# Fitting a Helical Minibinder to a Brucella Helix-Turn-Helix Protein

A protein surface that mixes hydrophobic side chains with charged ones poses a chemical problem: a binder must cover the oily patches without stripping water from polar groups and leaving them unpaired. Here that surface belongs to a helix-turn-helix domain-containing protein from Brucella, and the binder is a helical miniprotein of 93 residues.

Target sequence, possibly a single domain: MSTIGKALTLLDVLSRLNTEAGLTEIAQACGYDKATTRRFLVDLEKHGFVEQLAESRKYRIGAEPLRL

Starting binder: PSLEEVVRELVEYLKRAAKELSLDELALEAIGAAPYYYAKYKRVKDPNSPEFRKVAREMTRFAAQALLKAEDEGDFTPETIIKIAAEVLRKFA

Here is the predicted structure of the unmutated complex.
Amino acid sequence: MSTIGKALTLLDVLSRLNTEAGLTEIAQACGYDKATTRRFLVDLEKHGFVEQLAESRKYRIGAEPLRL
Amino acid sequence: PSLEEVVRELVEYLKRAAKELSLDELALEAIGAAPYYYAKYKRVKDPNSPEFRKVAREMTRFAAQALLKAEDEGDFTPETIIKIAAEVLRKFA
């Protein structure tokens, strides 16, 4: 699977989970190891597609989609 | 603004972006741009509202699935990416 295919898969998975999901839950749903999952989440968060909640540390689809 | 006006703005924005972005960057841009133009069309006041977050999540899901299918079918082109973004905006507006 291409790098963009992995990122798209993660976004699809996260968008289907309830409002929030933890790193382990996302990794299991995508079929990635935790390190790979964290790397994609960091990159997607930089661009506003994903955000991490401060208290729970869970992730959700970001509300500020245009970061370029 | 009318739906057709907003769809036209989305398409024109992505056409300009396609001149400067890689295909991968354009795909991600398209995923983010569709909810942005939806918010503009609906005049969403609070992008953090549960209502808008739900719509943005659903739009992201639809766009990601369509783009994955396009890649699998060997149809991952700027034209197809832009078409998918427009389809997503129309579907949810």

All structures and binding outcomes described here are computed, not measured. Each step modifies the best design so far and is compared with it. Residues belong to the binder unless identified as the target's.

## Step 1: E87->K

E87, on helix 4, makes no lasting contact with the target. The E87->K variant is predicted to keep about the same affinity, and the starting design stands. The lysine finds no partner either, which probably explains why reversing the charge matters so little.

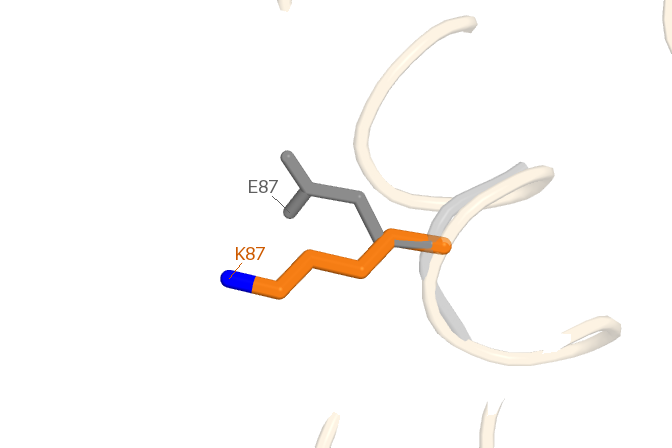
E87->K, with the old side chain gray and the new one orange; target residues, blue in the close-ups, are too distant to appear here. In every panel, a dashed line is a polar contact in that particular model; some don't hold up in repeat predictions, and the text doesn't count them.

## Step 2: A64->S/F76->E

A64 on helix 3 rests against target D12, and the loop residue F76 covers target I4. In the prediction, this pair seems to hurt binding and is discarded. The variant cannot be placed reliably on the target. Both substitutions make a nonpolar contact residue polar, so either could be responsible.

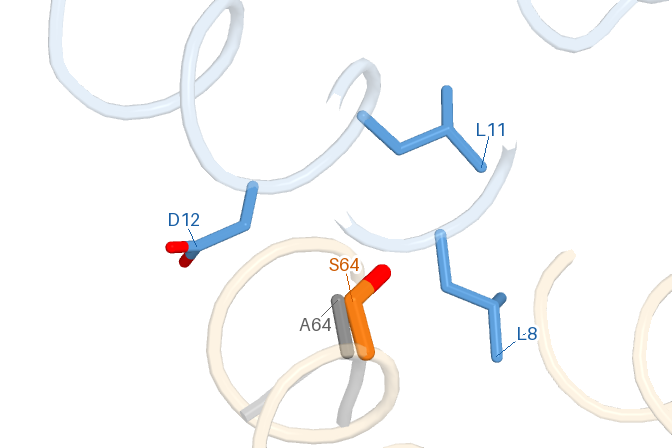
A64->S, with target L8, L11 and D12.

## Step 3: G32->K/A39->E

On helix 2, G32 grazes target F49, P65 and L66, while A39 has no regular partner. When G32->K/A39->E is introduced, predicted binding improves, giving a new best design so far.

K32 lies against target F49 and L66 and hydrogen-bonds to the backbone of target H47, whereas E39 only brushes target P65. Lysine plausibly suits this spot because its methylene groups cover hydrophobic surface while its amine reaches a carbonyl, but the pair must share the credit.

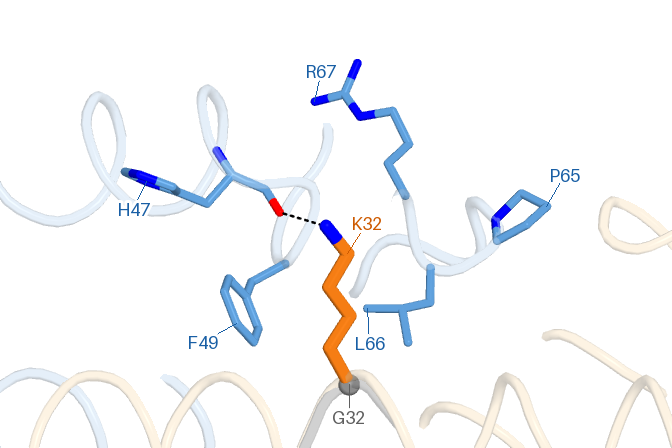
G32->K, with target H47, F49, P65, L66 and R67.

## Step 4: Y13->F/I31->A

Y13 on helix 1 contacts target L66 and L68, and I31 on helix 2 contacts target L11. The variant is expected to lose affinity and is dropped. F13 retains both leucine contacts, but A31 merely skims target F49. Lost hydrophobic bulk at position 31 is a likely cause, although the missing tyrosine hydroxyl may contribute.

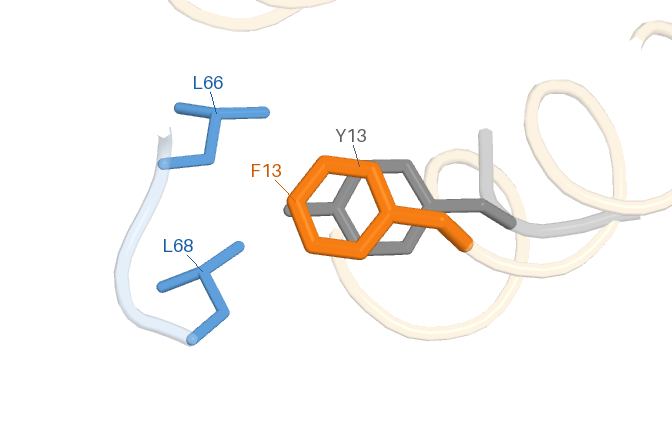
Y13->F, with target L66 and L68.

## Step 5: D24->Y/L68->Y

D24 on helix 2 touches target I4, and L68 on helix 3 fits against target G5 and L8. The pair appears to hurt modelled binding severely and is rejected. No dependable bound arrangement emerges, so contacts cannot supply the reason. One or both rings may be too large to sit against this target helix.

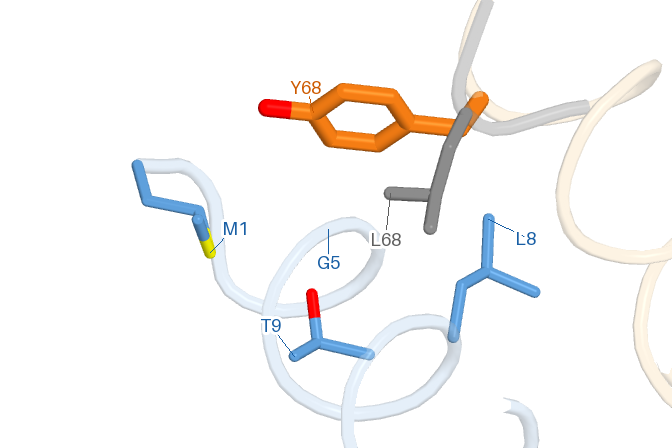
L68->Y, with target M1, G5, L8 and T9.

## Step 6: E87->K

E87 still lies outside the interface, now in a binder carrying K32 and E39. When lysine is introduced, predicted binding holds steady, and E87 stays. K87 again engages nothing on the target, consistent with a position that has little part in recognition.

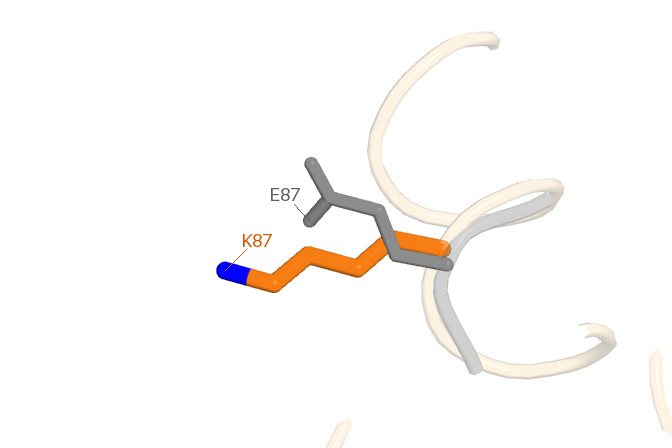
E87->K, with no target residue near enough to draw.

## Step 7: P47->E

The loop residue P47 makes glancing contact with target A63. The P47->E variant is predicted to retain similar affinity and is not adopted. Glutamate touches the same alanine just as lightly, apparently gaining nothing from its charge.

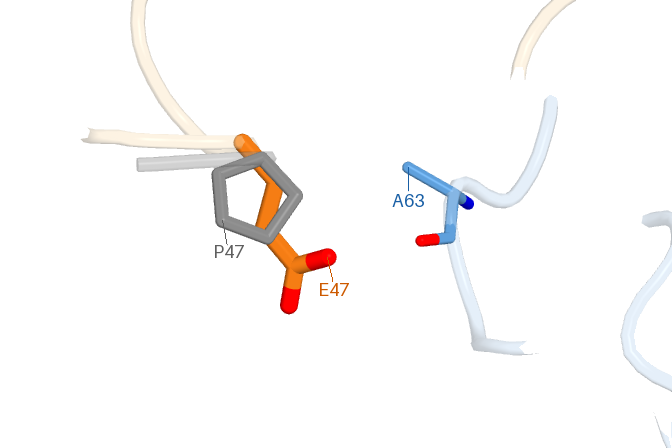
P47->E, with target A63.

## Step 8: A56->R

A56 on helix 3 has no persistent target contact. In the model, A56->R seems to help binding greatly, and it joins the best design so far.

R56 reaches target I61 and A63. Elsewhere, L21 and E29 now meet target L68, and K32 meets target E64. The long arginine probably spans a gap that a methyl group cannot, and may help settle the target's C-terminal segment against the binder.

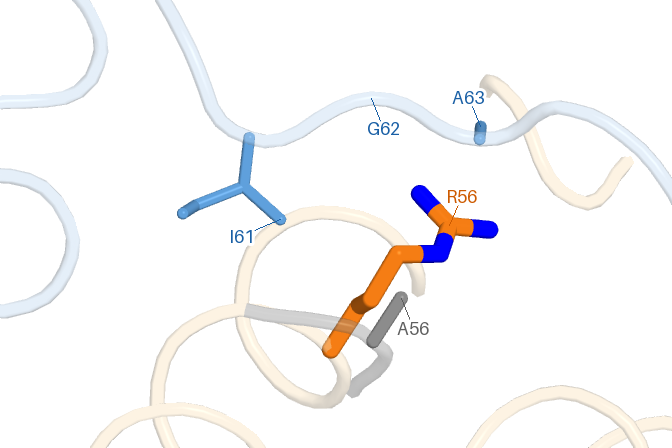
A56->R, with target I61, G62 and A63.

## Step 9: E20->L/R57->W

E20 on helix 1 lacks a stable target partner, while R57 on helix 3 lies along target S15 and I61. With both replaced, computed binding declines sharply, and neither substitution is kept.

L20 remains unengaged, and W57 contacts target T19 and I61. E29 loses target L68, and K32 loses target E64, though it also escapes the like charge of target R67. The rigid indole may shift the partners enough to disturb distant packing, but an effect of L20 cannot be excluded.

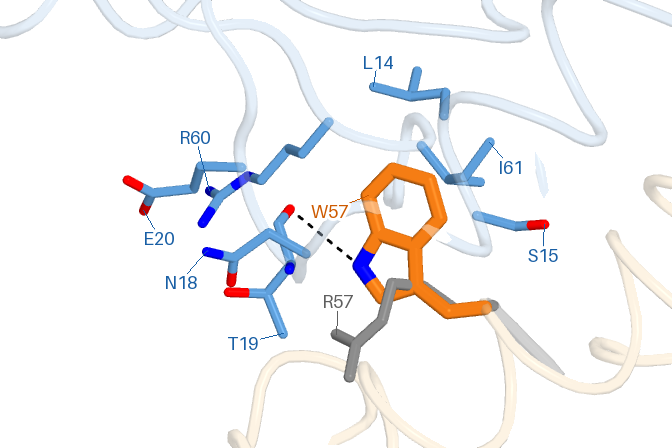
R57->W, with nearby target residues including S15, T19 and I61.

## Step 10: R53->M/R57->L

R53 on helix 3 forms a salt bridge with target E51, hydrogen-bonds to the backbone of target I61, and leans on target R60 despite their like charges. R57 contacts target S15 and I61. The variant is predicted to lose much affinity and is set aside.

M53 scarcely reaches target I61, L57 holds only that residue, and the contacts that L21, E29 and K32 gained in step 8 disappear. Neither replacement can reproduce arginine's polar bonding, which probably accounts for the loss.

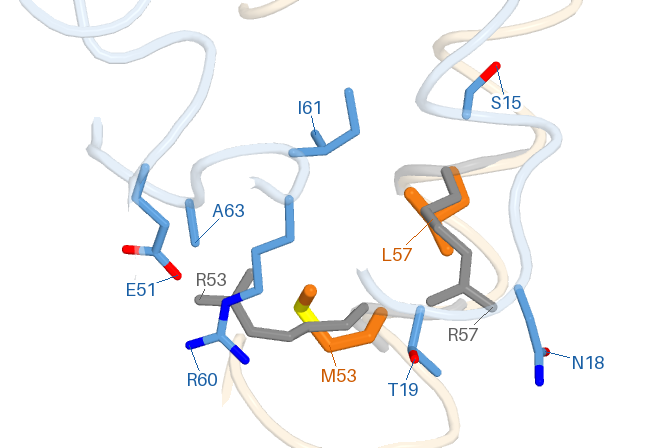
R53->M/R57->L, with target residues including S15, E51, R60 and I61.

## Step 11: R57->I

Here R57, the neighbor of target S15 and I61, changes alone. The substitution seems to hurt predicted binding badly, so arginine stays.

I57 keeps both neighbors, so local contacts do not explain the result. Elsewhere the interface rearranges: Y36 and Y37 gain target L68, for example, while L21 loses it and L28 loses target L44. All three hydrophobic replacements of R57 accompany large losses, suggesting a need for its charge or flexible reach.

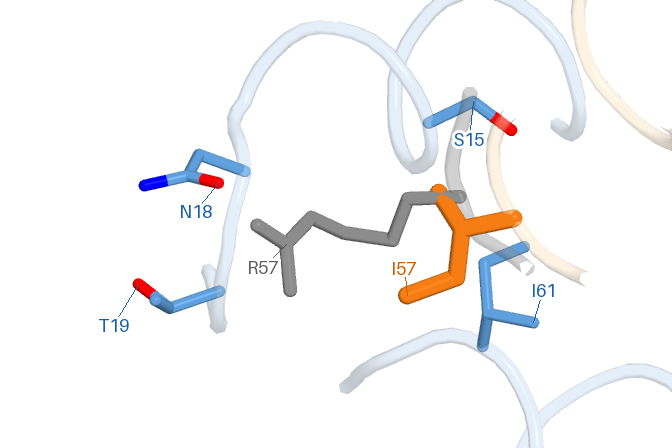
R57->I, with target S15, N18, T19 and I61.

## Step 12: E71->L

E71 on helix 3 hydrogen-bonds to target S2. When leucine takes its place, modelled binding is essentially unchanged, and E71 is retained. L71 settles against target I4, so a hydrophobic contact may compensate for the lost polar one.

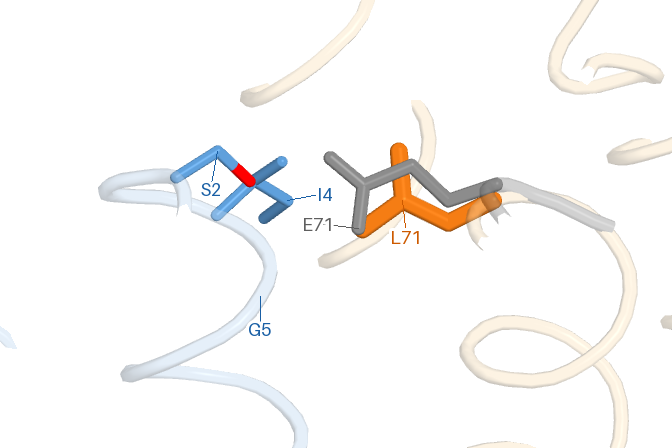
E71->L, with target S2, I4 and G5.

## Step 13: Q65->K

Q65 on helix 3 hydrogen-bonds to target D12. The Q65->K variant is expected to lose affinity and is not carried forward. K65 touches the aspartate without forming a hydrogen bond or salt bridge, and E29 loses target L68. The amide's geometry apparently counts for more here than an opposite charge.

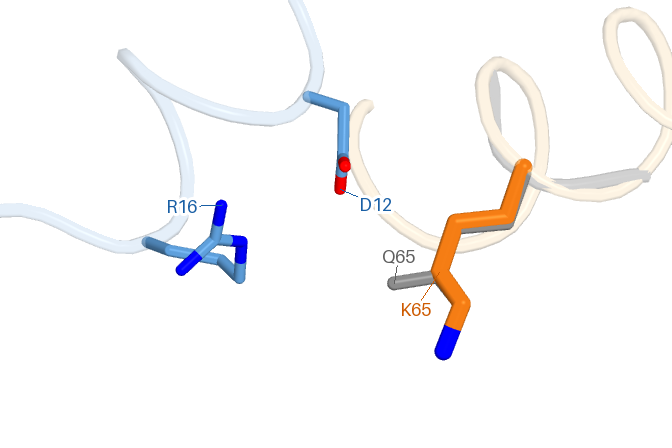
Q65->K, with target D12 and R16.

## Step 14: E20->D/K32->A

E20 is still unengaged. K32 now contacts target F49, E64 and L66, hydrogen-bonds to the backbone of target P65, and sits near the positive target R67. The pair seems to weaken computed binding greatly and is discarded.

D20 finds no partner. A32 touches target F49 and P65 but lacks the hydrogen bond, and Y13 and A33 lose target L66, despite some gains elsewhere. Removing lysine's reach and amine is the likelier cause, in agreement with step 3.

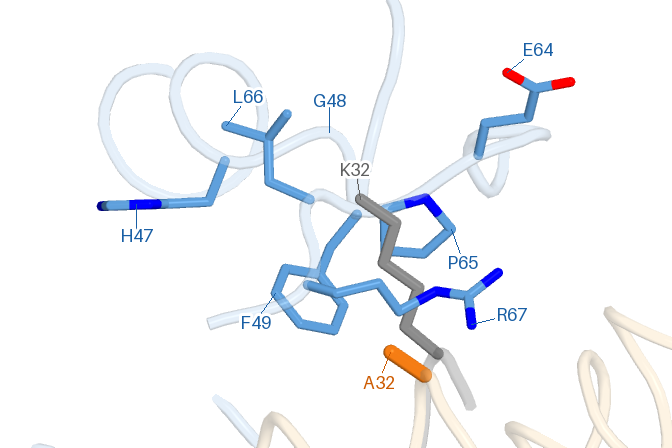
K32->A, with target residues including F49, E64, P65 and L66.

## Step 15: D24->T/Y37->H

On helix 2, D24 contacts target I4 and Y37 contacts target L66. When D24->T/Y37->H is introduced, predicted binding falls steeply, so both original residues stay. T24 still meets target I4, but H37 hardly reaches target L66. L28 also loses target I4 as E71 gains it. Poorer hydrophobic coverage at either site could explain the decline.

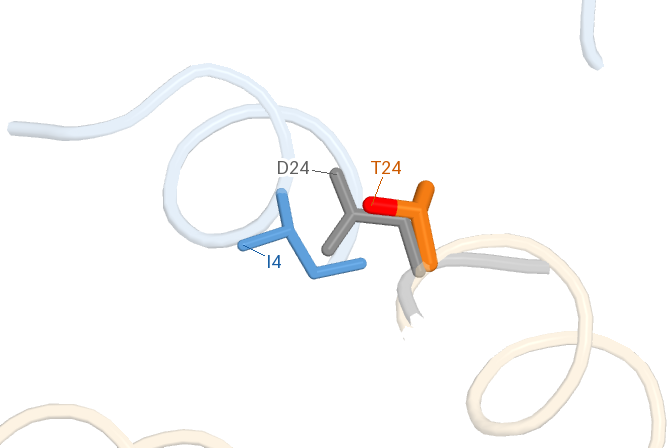
D24->T, with target I4.

## Step 16: A64->N

A64 presents its methyl group to target D12. The A64->N variant is predicted to suffer a large loss of affinity and is rejected. No trustworthy model of the complex results. Together with the serine variant in step 2, this suggests a tight space that tolerates added size or polarity poorly.

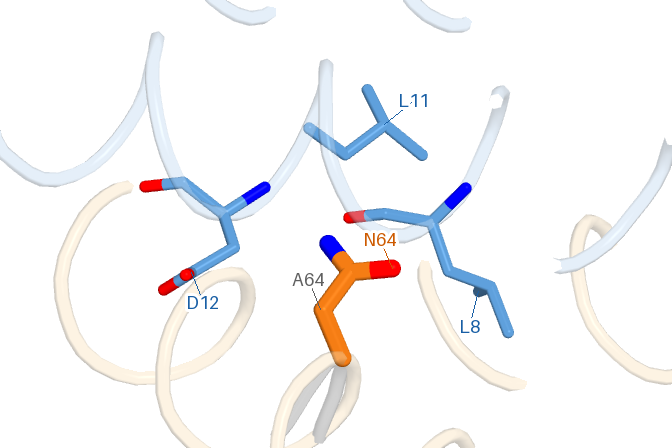
A64->N, overlaid on the earlier design's pose, with target L8, L11 and D12.

## Step 17: P35->L/L89->F

Neither P35 on helix 2 nor L89 on helix 4 consistently touches the target. The pair seems to help predicted binding and is carried forward.

L35 now contacts target L66, while F89 stays outside the interface. I31 gains target F49, and K32 and A33 gain target L68, although Y13, L21 and L28 give up some packing. Leucine may both add hydrophobic surface and regularize the helix by replacing proline, but F89 could also contribute through the binder's fold.

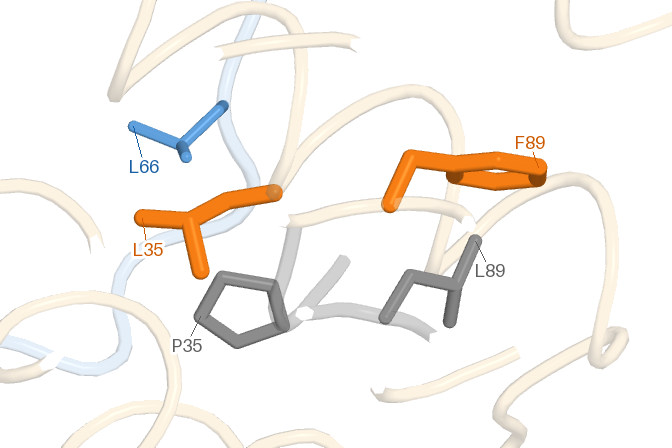
P35->L/L89->F, with target L66.

## Step 18: R53->T/R61->P

On helix 3, R53 keeps its bonds to target E51 and I61 and touches target R60 and A63, while R61 lies against target R16. When both are replaced, modelled binding declines sharply, and the variant is dropped.

T53 disengages, P61 meets target D12 and S15, and R56 loses its hydrogen bond to target G48 and its packing with target G62 and L66. The missing salt bridge and a helix-distorting proline are both plausible causes.

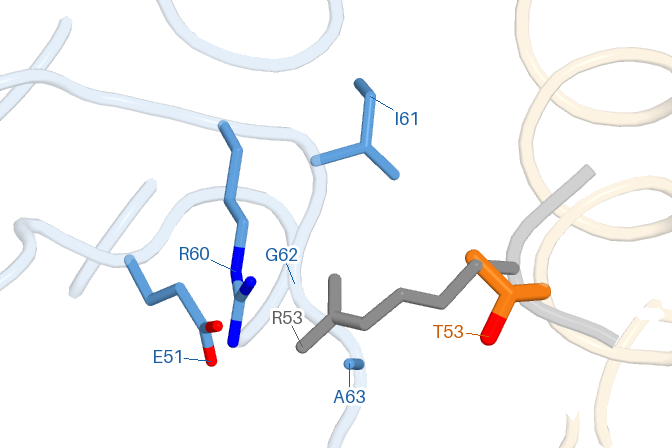
R53->T, with target E51, R60, I61, G62 and A63.

## What the target asks of a binder

The best design overall comes from step 17 and carries G32->K/P35->L/A39->E/A56->R/L89->F. It is predicted to bind far better than the start, with a confidently modelled interface.

Final binder: PSLEEVVRELVEYLKRAAKELSLDELALEAIKAALYYYEKYKRVKDPNSPEFRKVRREMTRFAAQALLKAEDEGDFTPETIIKIAAEVFRKFA

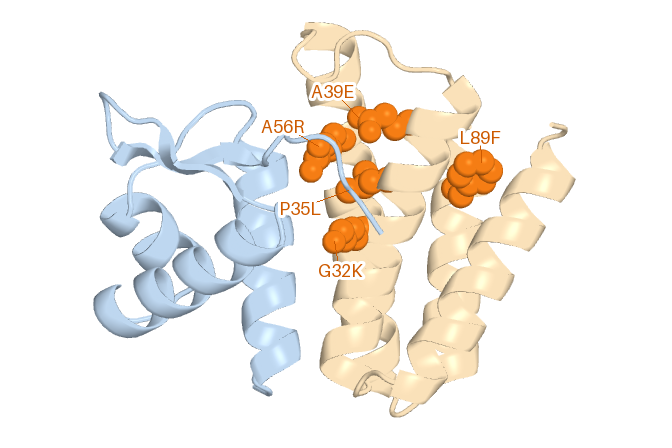
The final complex, with the target pale blue, the binder pale orange and side chains that differ from the start as orange spheres.

The predictions favor long, basic side chains that combine packing with polar bonding. R56, the only gain traced to a single substitution, ultimately hydrogen-bonds to the target backbone at G48, G62, A63 and E64. R53 pairs with target E51, R57 lies along target S15 and I61, and K32 bonds to the backbone of target R67.

They also favor hydrophobic coverage: Y13, L35, Y36 and Y37 around target L66 and L68, L28 and I31 on target F49, and L67, L68 and F76 along the target's first helix. Beside target D12, they prefer a small alanine at position 64 and a hydrogen-bonding glutamine at 65.

Binder positions 47, 71 and 87 tolerate the replacements tried. The models argue against a hydrophobic residue at 57, a larger polar one at 64 and lysine at 65. With less certainty, because the substitutions come in pairs, they also discourage removing R53, shortening residues 31, 32 or 37, adding rings at 24 and 68, and placing proline within helix 3.